# A nanobody against a DUF3168 protein

The target is a DUF3168 domain-containing protein from Pseudomonadota, possibly a single domain of it. The site spans two helices rich in small residues, together with neighboring loops. The binder is a 117-residue nanobody.

Target sequence: MSAERSFHAALLAGLRAGLGAQVNAIVQGPSATAAAPYVELGELLAGDWSTKDAAGRELRSLVLIRDGSDVPDRAQALGDAAEAALSSLGPALGDWRLVSLVLIRRRLVRERPGWLVLLEHRARLLAG

Starting binder: QVQLQESGGGLVQPGGSLRLSCAASGSTFSDNIMGWYRQAPGKQRELVAAIFPNGNTKYADSVKGRFTISRDNAKNTVYLQMNSLKPEDTAVYYCTAISIATAKEYWGQGTQVTVSS

Predicted structure:
Amino acid sequence: MSAERSFHAALLAGLRAGLGAQVNAIVQGPSATAAAPYVELGELLAGDWSTKDAAGRELRSLVLIRDGSDVPDRAQALGDAAEAALSSLGPALGDWRLVSLVLIRRRLVRERPGWLVLLEHRARLLAG
Amino acid sequence: QVQLQESGGGLVQPGGSLRLSCAASGSTFSDNIMGWYRQAPGKQRELVAAIFPNGNTKYADSVKGRFTISRDNAKNTVYLQMNSLKPEDTAVYYCTAISIATAKEYWGQGTQVTVSS
Repeated sequence: MSAERSFHAALLAGLRAGLGAQVNAIVQGPSATAAAPYVELGELLAGDWSTKDAAGRELRSLVLIRDGSDVPDRAQALGDAAEAALSSLGPALGDWRLVSLVLIRRRLVRERPGWLVLLEHRARLLAG
Repeated sequence: QVQLQESGGGLVQPGGSLRLSCAASGSTFSDNIMGWYRQAPGKQRELVAAIFPNGNTKYADSVKGRFTISRDNAKNTVYLQMNSLKPEDTAVYYCTAISIATAKEYWGQGTQVTVSS
């Protein structure tokens, strides 16, 4: 399985385990029908990160958490839970090793209605 | 395919203890996030506890401090030690596995836990 597929599966598994009971849905890509609170797996970007000894990939992921409350407290708590769940992934992701998973940026965005927490991570994976 | 079989449920008085076991077969156990969900009559399923391959755990607030999840990779088994049981803990408890490699979810058939005088 490719690094992209392995990491995407790991993101989904971690979010389900960590937030599945607290949200109405965890969706892959945009959904017109998901009811807040919900989590969306957004864009996944991939680039080469190979070493001389192993094939490698660098991935950038986007996790969006939407809540409908007029205050941001639940969205922020869900963001905290998502970060905690993702930090528990690895080191083995199928045929790949998760070398690092780093939060690049966390954003809180006012939406109408509700709030969005956006988590951007960088993952580095090596084959083997 | 992962197959999950729960055991250890039953009737217990308030304040008592039970230990649930879940034997897993069919795939690499050590690569799964293992967990327990529960569902009381008329309520939605809720997460009780989860344990990641690296040993990190997560608990519902309602059971924190009373329940302990653990895993034995050599026996392909996950456990839920339930102490200080309350009537509110009455539910069918389901063992779950989530493959980190595929994100597939697997569910056991459930075991009844009843906390009553």

All structures and binding effects here are computed estimates, untested by experiment. Numbering runs sequentially along each chain, and substitutions are always in the binder. Each variant is built on the reference, the best design so far.

## CDR2 and its neighbors on the helices

In CDR2, F52 rests on target A17 and S88. In CDR3, I100 lies against target A10, and their backbones hydrogen-bond. Could F52R with I100P weaken the interaction?

Prediction: Yes, severely. No reliable pose emerges. Arginine brings charge to an uncharged patch and proline cannot donate a backbone hydrogen bond, so either may be responsible.

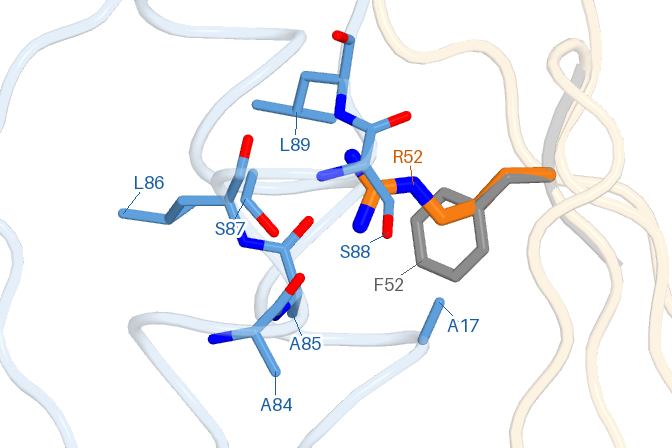
F52R overlaid on the reference pose near target A17 and S88, with the old side chain gray, the new orange and target residues blue. The close-ups each come from a single predicted structure, whose polar contacts are dashed; the text counts only contacts that most of the models share.

If you tried F52N alone, replacing that ring on target A17 and S88, what would you anticipate?

Prediction: A steep decline, with no dependable pose. A small amide probably cannot replace the ring's broad nonpolar surface.

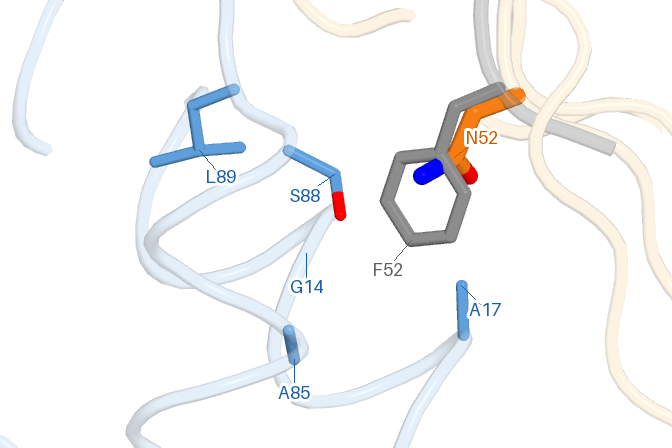
F52N near target G14, A17 and S88.

Binder T57 has no lasting target contact, while I98 touches target A13, R16 and A17. Does T57P with I98L leave binding intact?

Prediction: Yes, and improves it, making this the reference. P57 stays off the target, L98 keeps only A13, and binder E105 loses its salt bridge to target R16. These contacts do not explain the gain; proline may stiffen CDR2, but neither substitution is isolated.

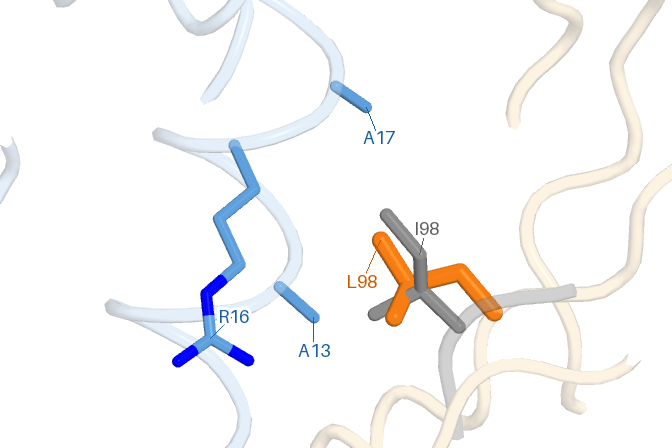
I98L beside target A13, R16 and A17.

Binder I33, in CDR1, sits on target A13 and A17, F52 now also reaches G14 and A85, and T102 grazes A9. Would skipping I33Y, F52Y and T102D together mean missing a better binder?

Prediction: No, binding falls sharply and the pose becomes uncertain. Added bulk and polarity may suit these small residues poorly.

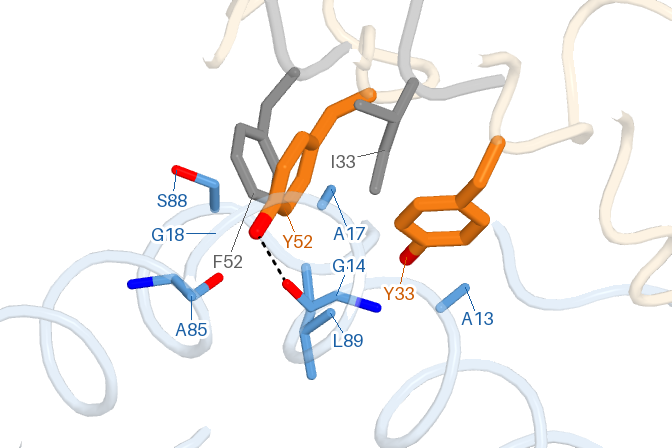
I33Y and F52Y near target A13, A17 and S88.

## CDR3 and the contacts around it

Binder S99 only brushes target A13. Which binds more tightly, the S99L variant or the reference?

Prediction: The S99L variant, which becomes the reference. L99 still only brushes A13, but binder A101 now meets target L93, so leucine may help by repositioning the loop.

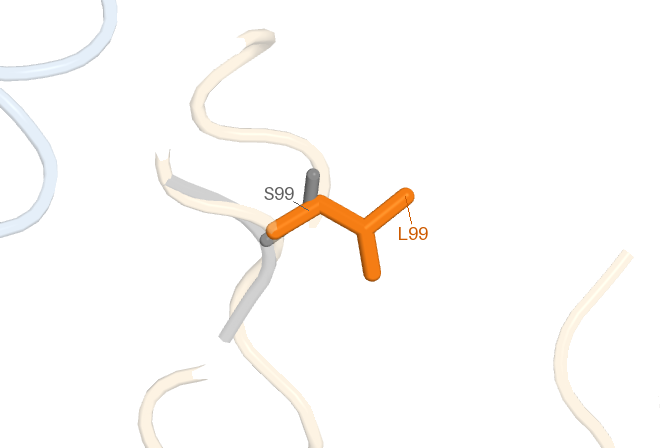
S99L, with no target residue close enough to draw.

In this reference, L98 touches target A13 and R16, and I100 contacts A10 and L89. Could L98Y with I100G weaken the interaction?

Prediction: Yes, it likely does. Y98 spreads over target A9, A10 and A13 and hydrogen-bonds to A10's backbone, while G100's backbone bonds to G94 instead of A10. Despite gains elsewhere, the binder loses I33's contact with target A17, L47's with A21 and A101's with L93, suggesting a less favorable seating.

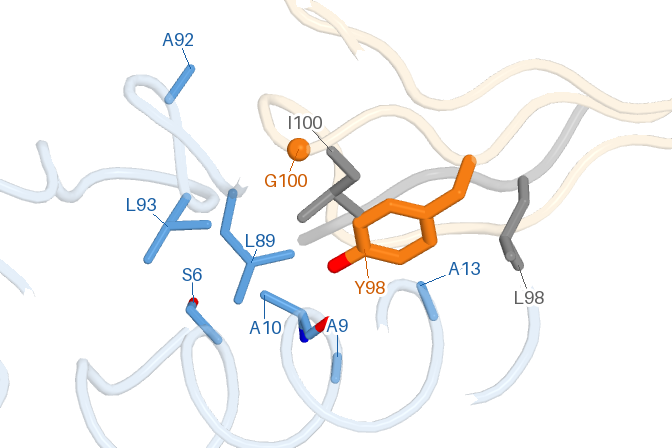
L98Y and I100G near target A9, A10, A13 and L93.

Binder K58 leans on target G18, and L98 on A13 and R16. What would you expect from K58Q with L98D?

Prediction: A large decline, without a credible pose. Although R16 is nearby, placing aspartate against A13's methyl group may be costly; glutamine's share is unknown.

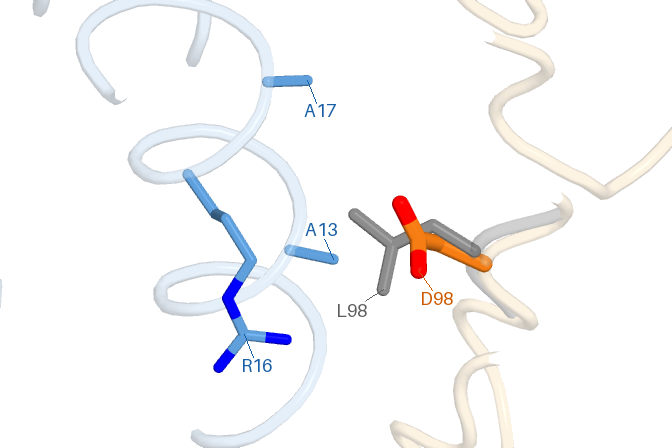
L98D overlaid on the reference pose near target A13, R16 and A17.

## The surface spanning both helices

Binder F52 bridges the helices, N56 hydrogen-bonds to target S88, and A101 touches L93. Does combining F52L, N56F and A101R leave binding intact?

Prediction: No, it is badly impaired, and the binder cannot be placed reliably. Losing the ring, losing the hydrogen bond or putting charge beside L93 could each contribute.

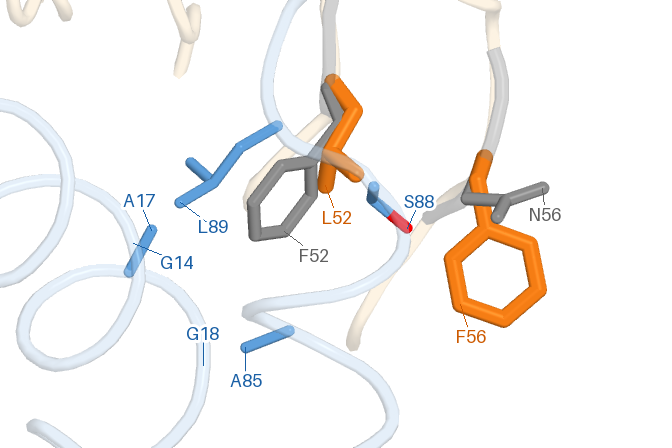
F52L and N56F overlaid on the reference pose near target A17 and S88.

Binder I33 covers target A13 and A17, while I100 covers A10 and L89. Would passing over I33M with I100M forfeit a better binder?

Prediction: No, it is far worse, with no trustworthy pose. Methionine is also nonpolar, so isoleucine's compact, branched shape may matter at one or both positions.

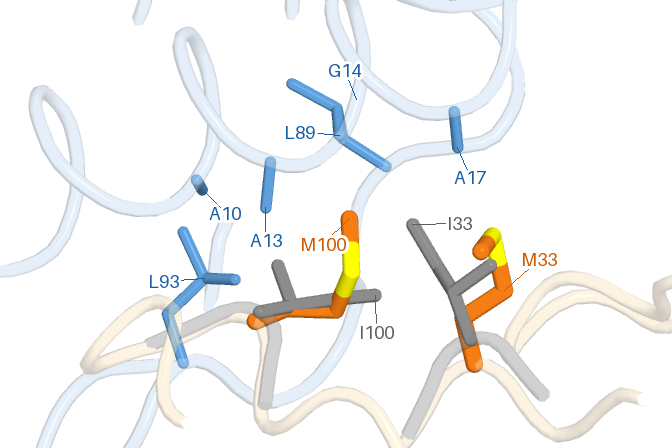
I33M and I100M near target A10, A13, A17 and L89.

## The edges of the interface

Binder K58 contacts target G18, whereas S30 and K104 make no stable contact. Which binds more tightly, the reference or a variant with S30L, K58N and K104E?

Prediction: The variant, by a wide margin, and it becomes the reference. N58 hydrogen-bonds to target Q22 and the backbones of A17 and G18. Binder Y59's backbone also bonds to Q22 and N54 bonds to S88, though A103 loses its bond to R16. The short amide plausibly suits the exposed backbone at the helix end. L30 and E104 stay off the target, but indirect contributions remain possible.

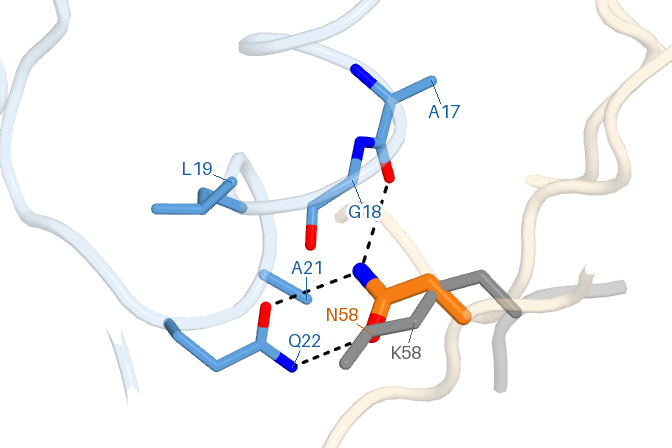
K58N beside target A17, G18 and Q22.

In CDR3, I100 holds target A10, T102 touches M1, and A103 touches A9. Could I100A, T102S and A103G together weaken the interaction?

Prediction: Yes, probably. A100 keeps its contact and backbone bond with A10, but S102 and G103 only skim the target. Trimming these side chains likely sacrifices packing, and glycine may loosen the loop.

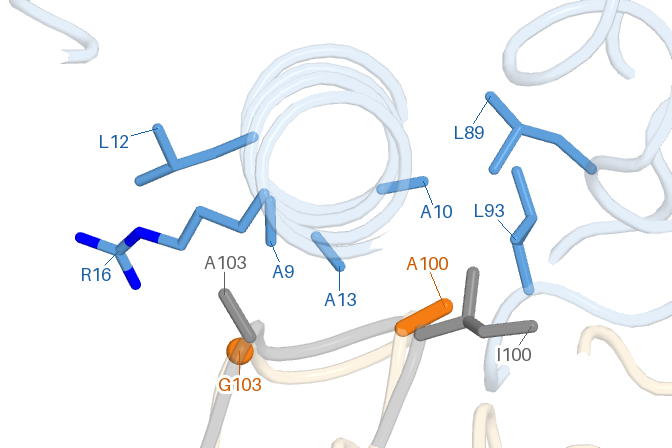
I100A and A103G near target A9, A10 and L93.

## CDR1 and CDR2 around target A17 and S88

Binder I33 and F52 both rest on target A17, with F52 also covering G14, G18, A85 and S88. What would you anticipate from I33F with F52S?

Prediction: A major decline, leaving the pose unresolved. A ring at 33 apparently cannot make up for removing the one at 52, and may itself crowd the helix.

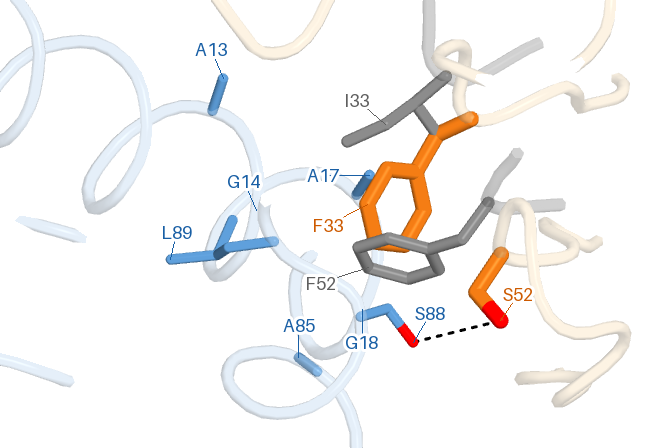
I33F and F52S near target A13, A17 and S88.

Beside I33's patch on target A13 and A17, binder P53 grazes target S88 and N56 hydrogen-bonds to it. Does binding survive I33L, P53R and N56D together?

Prediction: No, it suffers greatly, and no convincing pose remains. Altered branching at 33, a less constrained CDR2 and new charges near S88 are all possible causes.

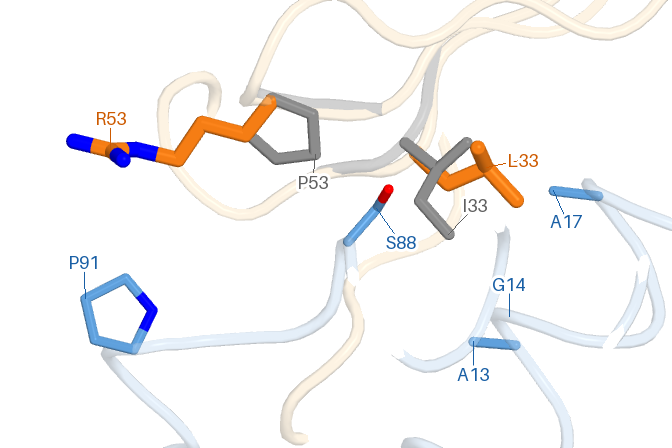
I33L and P53R overlaid on the reference pose near target A13, A17 and S88.

## Along CDR2 and CDR3

Binder N54 hydrogen-bonds to target S88, L99 brushes A13, and A103 sits on A9. Would setting aside N54T, L99E and A103P together mean missing an improvement?

Prediction: No, this variant is much worse. T54 touches S88 without the hydrogen bond, E99 loses lasting contact, and P103 only grazes M1 and A9. Both loops seem to lose some grip.

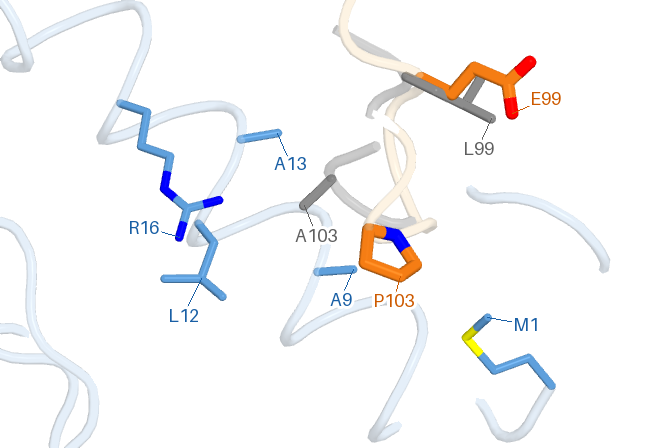
L99E and A103P near target M1, A9 and A13.

Binder N58 bonds to target A17, G18 and Q22, L98 touches A13, and I100 holds A10. Which binds more tightly, the reference or a variant with N58S, L98V and I100F?

Prediction: The reference. V98 keeps A13, and F100 keeps A10 while adding L89, G90 and L93. However, S58 retains only the hydrogen bond to A17, a loss that may outweigh the extra packing.

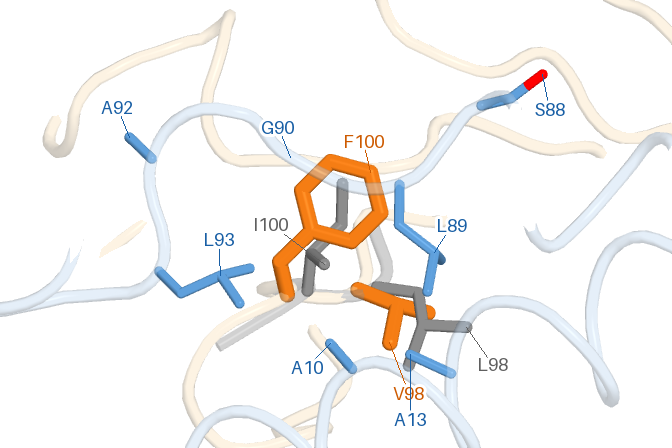
L98V and I100F near target A10, A13, L89 and L93.

Binder Y59 hydrogen-bonds through its backbone to target Q22. Could Y59L weaken the interaction?

Prediction: Unlikely; binding stays similar, and the reference is retained. L59 makes the same bond, which needs no tyrosine ring.

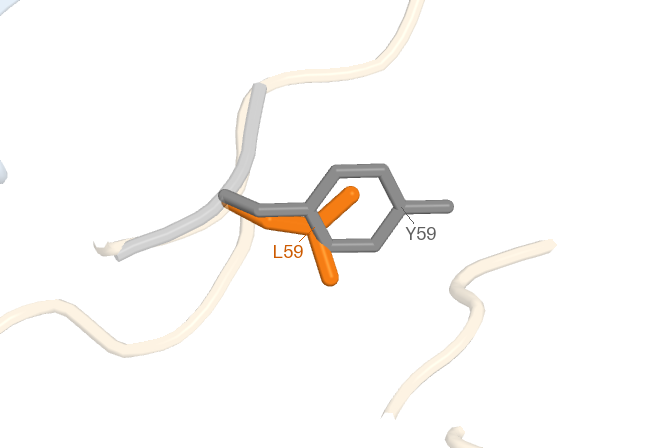
Y59L, with no target residue near enough to show.

## What the target wants

The best design carries S30L, T57P, K58N, I98L, S99L and K104E. It is predicted to bind far better than the start, with a confidently modeled interface.

Final binder: QVQLQESGGGLVQPGGSLRLSCAASGSTFLDNIMGWYRQAPGKQRELVAAIFPNGNPNYADSVKGRFTISRDNAKNTVYLQMNSLKPEDTAVYYCTALLIATAEEYWGQGTQVTVSS

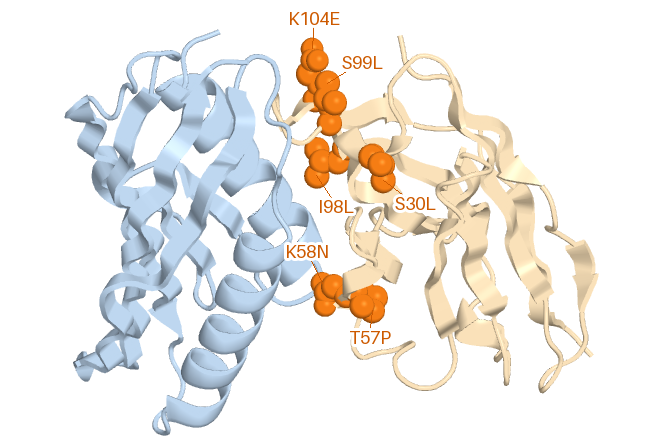
The final complex, with the target pale blue, the binder pale orange and the changed side chains as orange spheres.

The predictions favor a nonpolar center: binder F52 across both helices, I33 on target A13 and A17, L98 on A13, and I100 on A10 with its backbone bond intact. Leucine at 99 seems to help indirectly, while binder A101, T102 and A103 meet target L93, M1 and A9.

Around that center they favor short amides: binder N54 and N56 at target S88, and N58 at A17, G18 and Q22. Position 59 accepts tyrosine or leucine, and the salt bridge to target R16 appears dispensable.

They argue against replacing F52 or I33, adding charge to the nonpolar center, or trimming CDR3's side chains. Of these warnings, only F52N was tested alone; the rest come from combined substitutions.